# Design review: a minibinder against a Streptomycetaceae acyl carrier protein

Target, the acyl carrier protein: MTALYEPIKTKLAQHFNIPEDTITPDTTFDELGLDSLGKVELLCVLQDELGLRIPATDALSAGDTTFGQAVATVEAAQADGSAGEAAQHGTTAPVAGA

Starting design, a 71-residue helical minibinder: SLEEAYIALARKLAADHREFLRKEMANASLEEKRADAENYIERGRRFFLKNGPAAWEEFKKEMEKVMAELQ

The site centres on a target helix bearing Ser36, Leu37, Val40, Glu41 and Cys44, with Asp35 in the preceding loop. The binder's first two helices lie against it, and helix 1 also reaches target Pro94.

Every structure and outcome here is computed, and none rests on a measurement. Each trial changes binder residues in the reference, the best design so far, and is judged against it.

## Trial 1: Leu13

This trial puts methionine in place of Leu13, which rests on target Ser36 and Leu37 from helix 1. Predicted binding is weaker, and the starting design remains the reference. The variant has no reliable pose; a flexible, unbranched side chain may fit here less snugly than leucine.

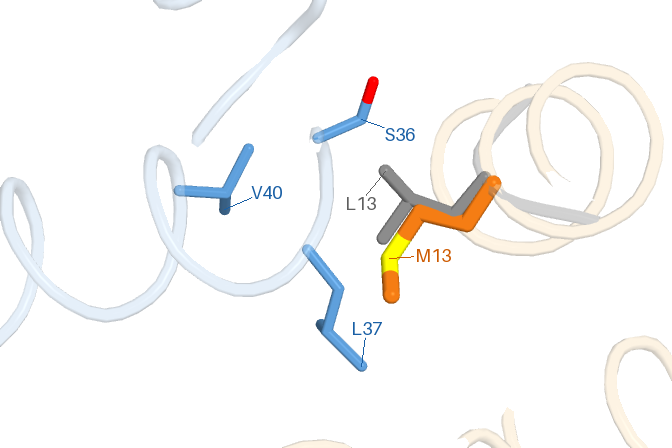
Methionine (orange) in place of Leu13 (gray), overlaid on the reference pose, with target Ser36, Leu37 and Val40 (blue). Dashes in these pictures mark polar contacts in a single prediction; a bond that most other predictions lack is treated as absent in the text.

## Trial 2: Leu2 and His17

Helix 1 takes methionine in place of Leu2, which lies against target Pro94, and lysine in place of His17, which grazes target Asp35. The modelled interface improves, and both changes enter the reference. The binder shifts, Met2 has no lasting target contact, and Lys17 forms a salt bridge with Asp35. That charge pairing is a plausible cause, although neither change is tested alone.

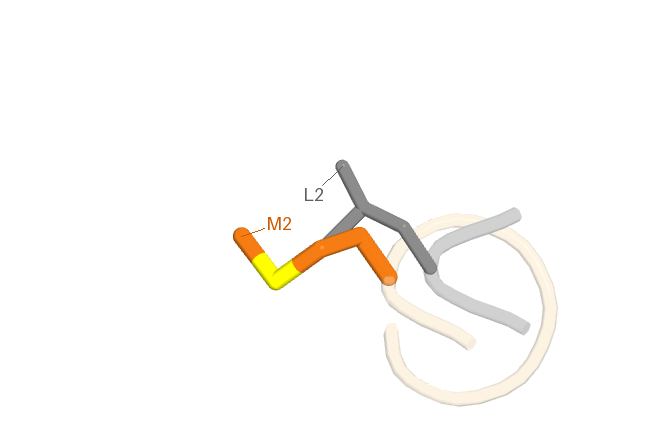
Methionine in place of Leu2, overlaid on the new pose, with no target residue near enough to draw.

## Trial 3: Gly44

Valine goes in place of Gly44, a helix 2 residue in glancing contact with target Leu37. The result is a far poorer predicted binder, with no dependable pose, and is dropped. Glycine probably leaves room for close packing that a branched side chain obstructs.

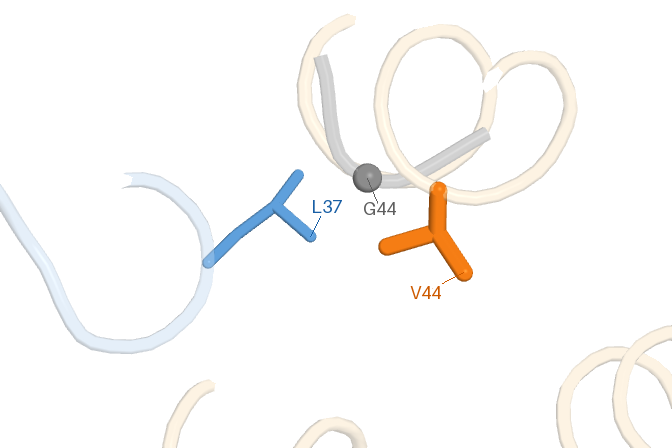
Valine in place of Gly44, beside target Leu37.

## Trial 4: Arg43

The change is glutamine in place of Arg43, which forms salt bridges from helix 2 to target Asp35 and Glu41 and leans on Leu37. Predicted binding is much weaker, so arginine stays. The variant cannot be placed with confidence. Shorter and neutral, glutamine presumably cannot replace arginine between these acidic residues.

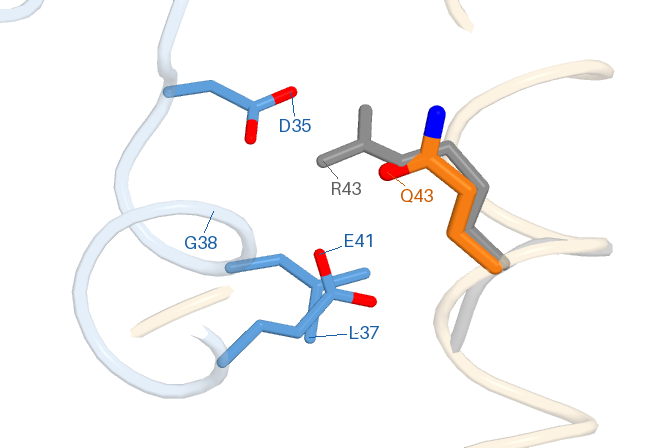
Glutamine in place of Arg43, overlaid on the reference pose, with target Asp35, Leu37 and Glu41.

## Trial 5: Leu9 and Lys12

This trial pairs tryptophan in place of Leu9 with threonine in place of Lys12. On helix 1, the leucine meets target Val40 and Thr57, and the lysine meets target Ser61. The modelled interface deteriorates sharply, leaving the pose uncertain, and neither change is kept. Tryptophan may be too bulky, while threonine shortens the reach toward Ser61 and suits a helix less well.

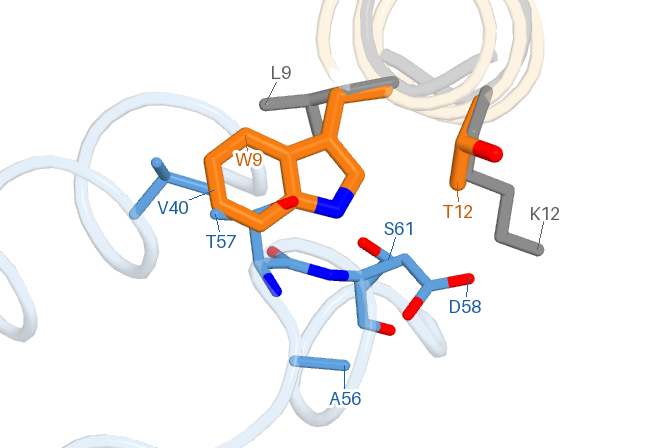
Tryptophan in place of Leu9 and threonine in place of Lys12, overlaid on the reference pose, with target Val40, Thr57 and Ser61.

## Trial 6: Tyr40

Helix 2 receives arginine in place of Tyr40, which sits against target Asp35 and Leu37. This is a poorer predicted binder, and the reference stands. It adopts a different pose, in which Arg40 only brushes target Asp30 and Glu31. Despite the nearby acids, an aromatic packing surface seems more useful here than added positive charge.

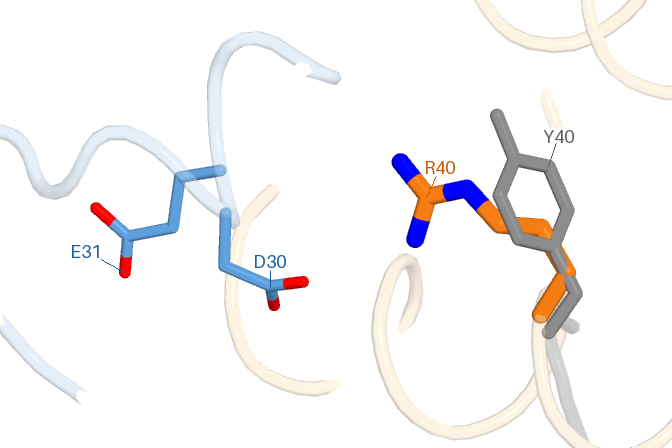
Arginine in place of Tyr40, overlaid on the new pose, with target Asp30 and Glu31.

## Trial 7: Leu9 and Arg43

The variant has serine in place of Leu9 and histidine in place of Arg43. The leucine contacts target Val40 and Thr57; the arginine contacts target Asp35, Leu37 and Glu41. Predicted binding is far weaker, no trustworthy pose emerges, and both changes are discarded. Serine offers little hydrophobic surface and histidine is mostly uncharged, so either could be responsible.

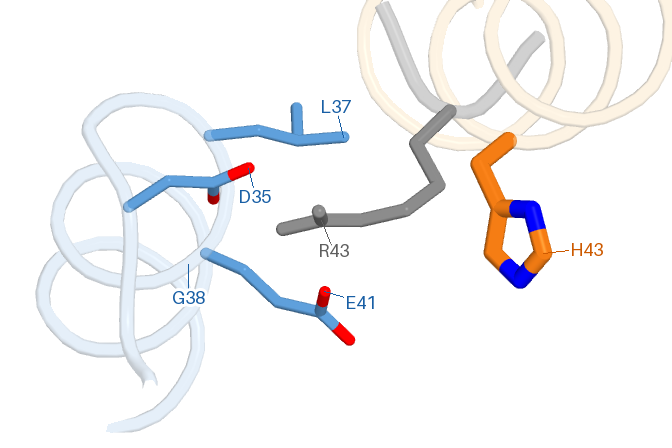
Histidine in place of Arg43, with target Asp35, Leu37 and Glu41.

## Trial 8: Leu13

Methionine is tried in place of Leu13, now alongside Met2 and Lys17. In this reference the leucine still rests on target Ser36 and Leu37. The variant is a much poorer predicted binder with an unsettled pose, so leucine remains. A loss in both backgrounds suggests that shape matters here as well as hydrophobicity.

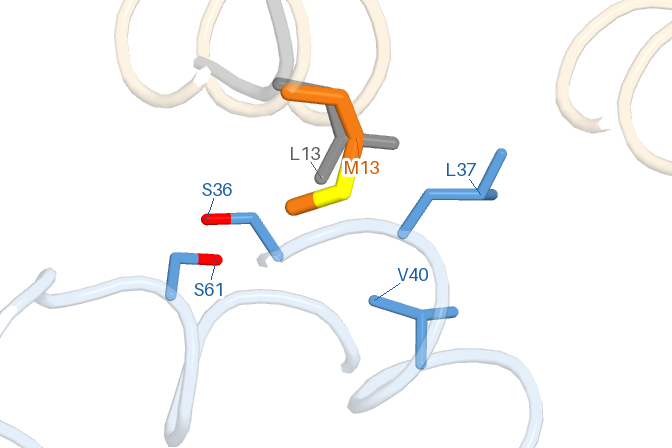
Methionine in place of Leu13, overlaid on the reference pose, with target Ser36, Leu37, Val40 and Ser61.

## Trial 9: Leu13 and Phe20

Helix 1 takes glutamate in place of Leu13, the partner of target Ser36 and Leu37, and glutamine in place of Phe20, which has no persistent target contact. The modelled interface deteriorates severely, with no reliable pose, and the pair is dropped. Burying a charge against Leu37 is likely costly, and losing phenylalanine may also disturb the binder's own packing.

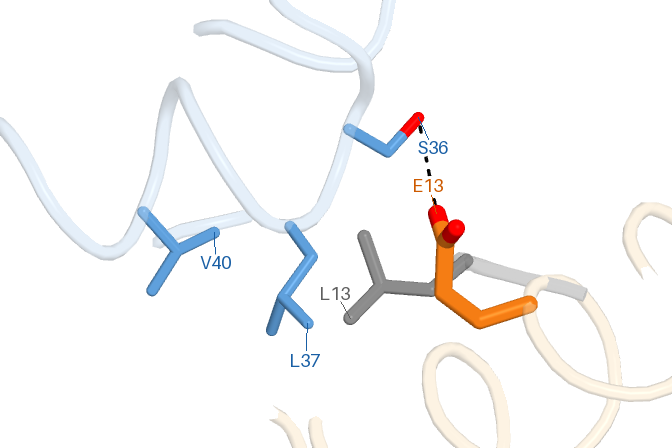
Glutamate in place of Leu13, with target Ser36, Leu37 and Val40.

## Trial 10: Lys17 and Arg43

Glutamate goes in place of both Lys17 and Arg43. Each forms a salt bridge with target Asp35, and the arginine also engages target Glu41 and Leu37. Predicted binding is much weaker, and the reference holds. The pose is uncertain, but reversing these charges probably turns attraction to the target's acids into repulsion.

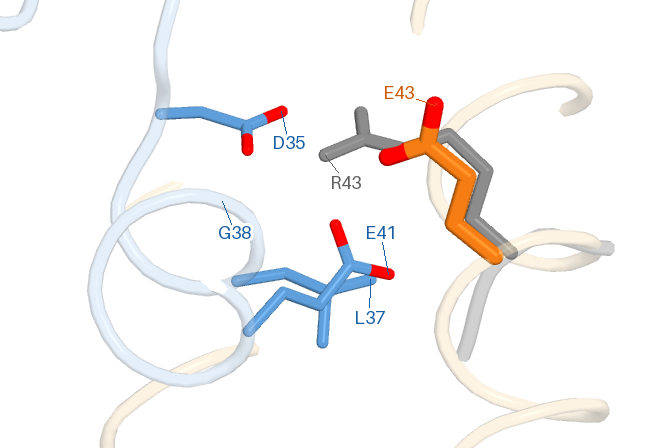
Glutamate in place of Arg43, overlaid on the reference pose, with target Asp35, Leu37 and Glu41.

## Trial 11: Asp16 and Lys17

The changes are leucine in place of Asp16, which hydrogen-bonds to target Ser36, and asparagine in place of Lys17, which pairs with target Asp35. They give a far poorer predicted binder that lacks a clear pose, and are set aside. Leucine's side chain cannot hydrogen-bond and asparagine has no charge; either loss may matter.

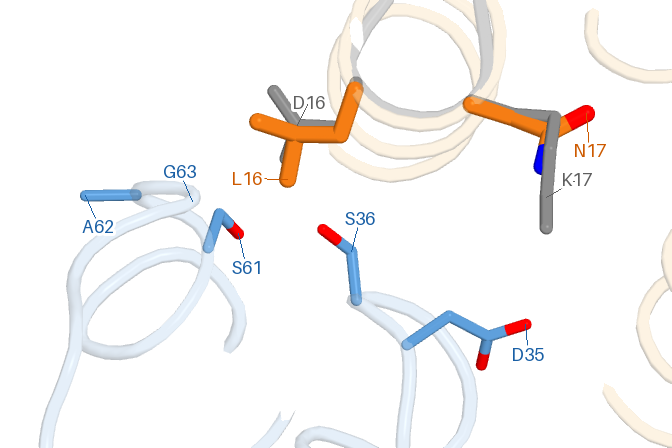
Leucine in place of Asp16 and asparagine in place of Lys17, overlaid on the reference pose, with target Asp35, Ser36 and Ser61.

## Trial 12: Asp16 and Arg43

This trial combines serine in place of Asp16, the hydrogen-bond partner of target Ser36, with tyrosine in place of Arg43, which spans target Asp35, Leu37 and Glu41. The modelled interface deteriorates greatly, and neither change survives. No convincing pose is found. Serine may be too short to reach Ser36, and tyrosine cannot supply the salt bridges.

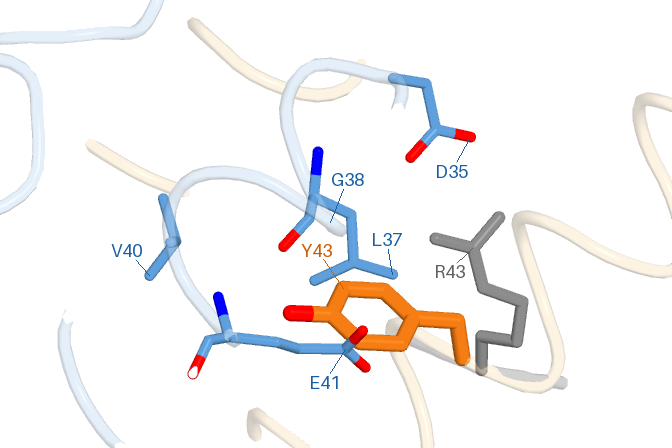
Tyrosine in place of Arg43, overlaid on the reference pose, with target Asp35, Leu37, Val40 and Glu41.

## Trial 13: Lys12 and Leu13

Histidine goes in place of both Lys12, which touches target Ser61, and Leu13, which touches target Ser36 and Leu37. Predicted binding is far weaker and the pose doubtful, so the reference is retained. A flat, polar ring probably fits the leucine's space poorly, though the change at position 12 may contribute.

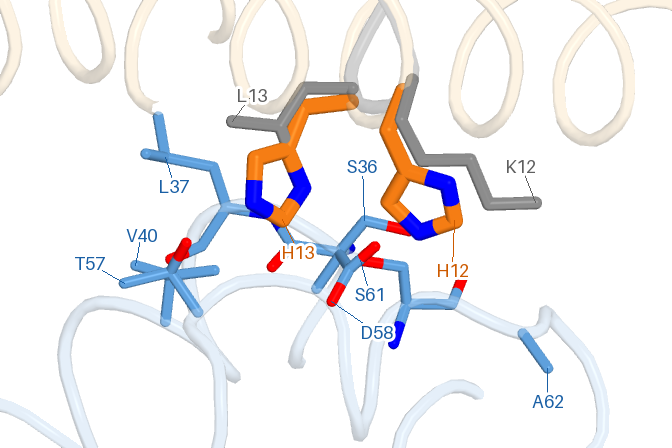
Histidine in place of Lys12 and Leu13, overlaid on the reference pose, with target Ser36, Leu37, Val40 and Ser61.

## Trial 14: Asn51

Helix 2 takes tyrosine in place of Asn51, which only skims target Cys44. The variant is a better predicted binder and becomes the reference. The pose shifts, and Tyr51 lies against target Cys44 and Asp48. Its larger ring likely helps by extending the packing another turn along the target helix.

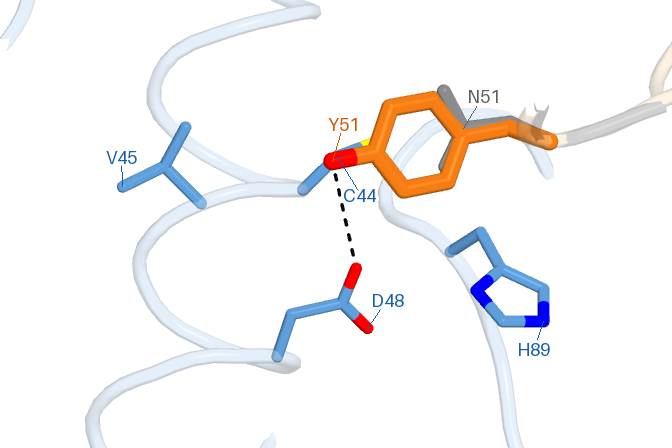
Tyrosine in place of Asn51, overlaid on the new pose, with target Cys44, Val45 and Asp48.

## Trial 15: Ala55 and Lys61

Helix 3 receives glycine in place of Ala55 and arginine in place of Lys61; neither original residue contacts the target consistently. Predicted binding is stronger, and both changes join the reference. The new residues also lack steady target contacts, so the contacts do not explain the gain.

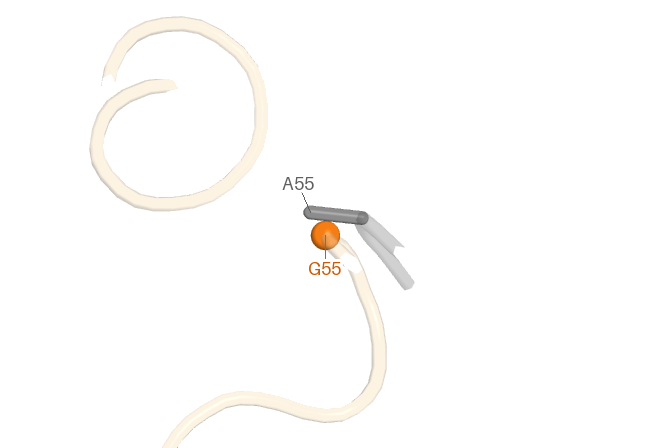
Glycine in place of Ala55, with no target residue near enough to draw.

## Trial 16: Tyr51

The change is glutamate in place of Tyr51, which covers target Cys44 and Asp48. The modelled interface deteriorates, and tyrosine stays. Glu51 still touches Cys44 but brings its negative charge close to Asp48. Repulsion and the loss of the ring probably outweigh a contact gained between binder Tyr40 and target Asp35.

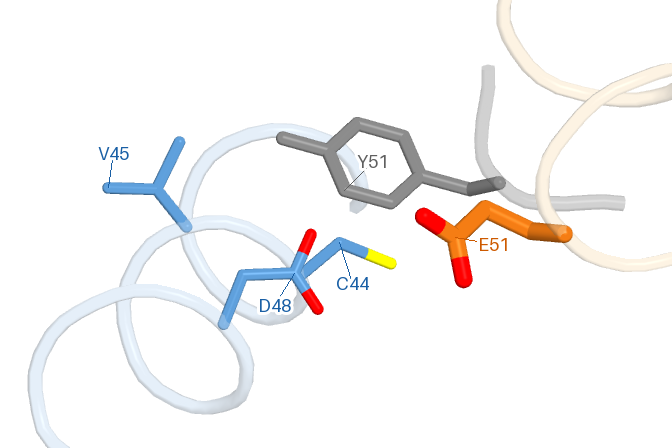
Glutamate in place of Tyr51, with target Cys44, Val45 and Asp48.

## Trial 17: Glu4 and Ala5

Helix 1 takes methionine in place of Glu4, which has no regular target contact, and glutamine in place of Ala5, which grazes target Gly97. Predicted binding is about the same, and neither is carried forward. Met4 finds no steady partner and Gln5 merely brushes target Ala96, suggesting that these positions contribute little.

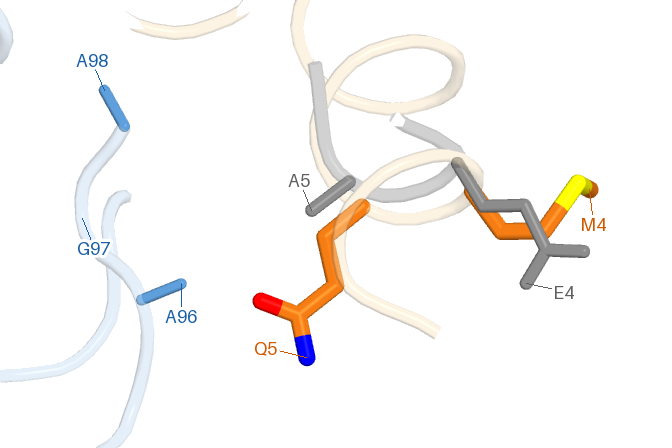
Methionine in place of Glu4 and glutamine in place of Ala5, with target Ala96, Gly97 and Ala98.

## Trial 18: Asp36

Asparagine goes in place of binder Asp36, a helix 2 residue without sustained target contact. The modelled interface is essentially unchanged, and the reference stays. Asn36 gains no steady contact either, which probably explains why removing this charge matters so little.

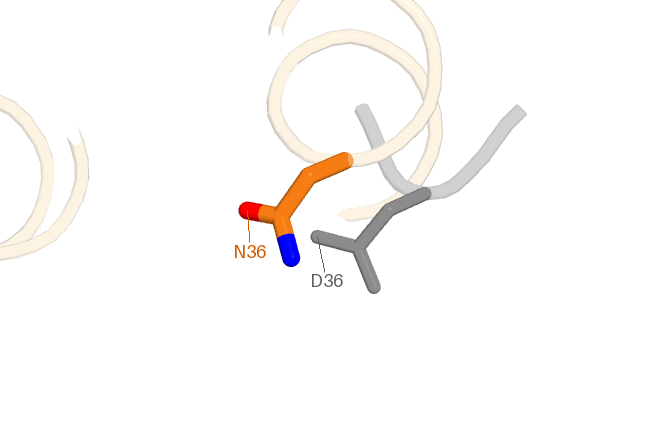
Asparagine in place of binder Asp36, with no target residue near enough to draw.

## The final design

The best design overall is the reference established in trial 15: SMEEAYIALARKLAADKREFLRKEMANASLEEKRADAENYIERGRRFFLKYGPAGWEEFKREMEKVMAELQ

It carries Met2, Lys17, Tyr51, Gly55 and Arg61. It is a far better predicted binder than the starting design, and its interface is modelled with confidence.

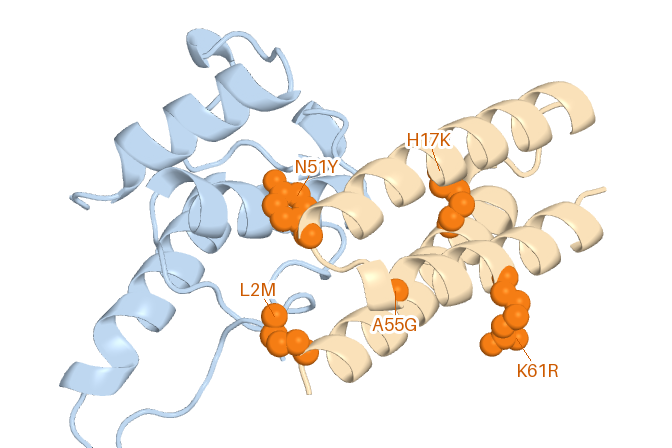
The final complex, with the target pale blue, the binder pale orange and the side chains that differ from the start as orange spheres.

## What this target wants from a binder

The predictions favor a closely fitted hydrophobic face over target Leu37 and Val40. Binder Leu9 meets target Val40 and Thr57, and binder Leu13 meets Ser36 and Leu37. From binder helix 2, Tyr40 covers Leu37, while Phe47, never varied here, lies across target Leu37, Val40, Glu41 and Cys44. Single changes support leucine at 13, tyrosine at 40 and glycine at 44; Leu9 is only ever changed in combination. At the edge, tyrosine at 51 suits target Cys44 and Asp48 better than asparagine or glutamate does.

Around that face, the predictions favor complementary polar groups: a long, positive Arg43 paired with target Asp35, and a hydrogen-bonding Asp16 at target Ser36, although Asp16 is never changed alone. Lysine at 17 is reasonable to keep, but its salt bridge is not among the final design's main contacts.

The changes to avoid are a neutral or acidic residue at binder position 43, added bulk at 44, arginine at 40, negative charge at 51, and even a replacement as mild as methionine at 13. Each accompanies weaker predicted binding.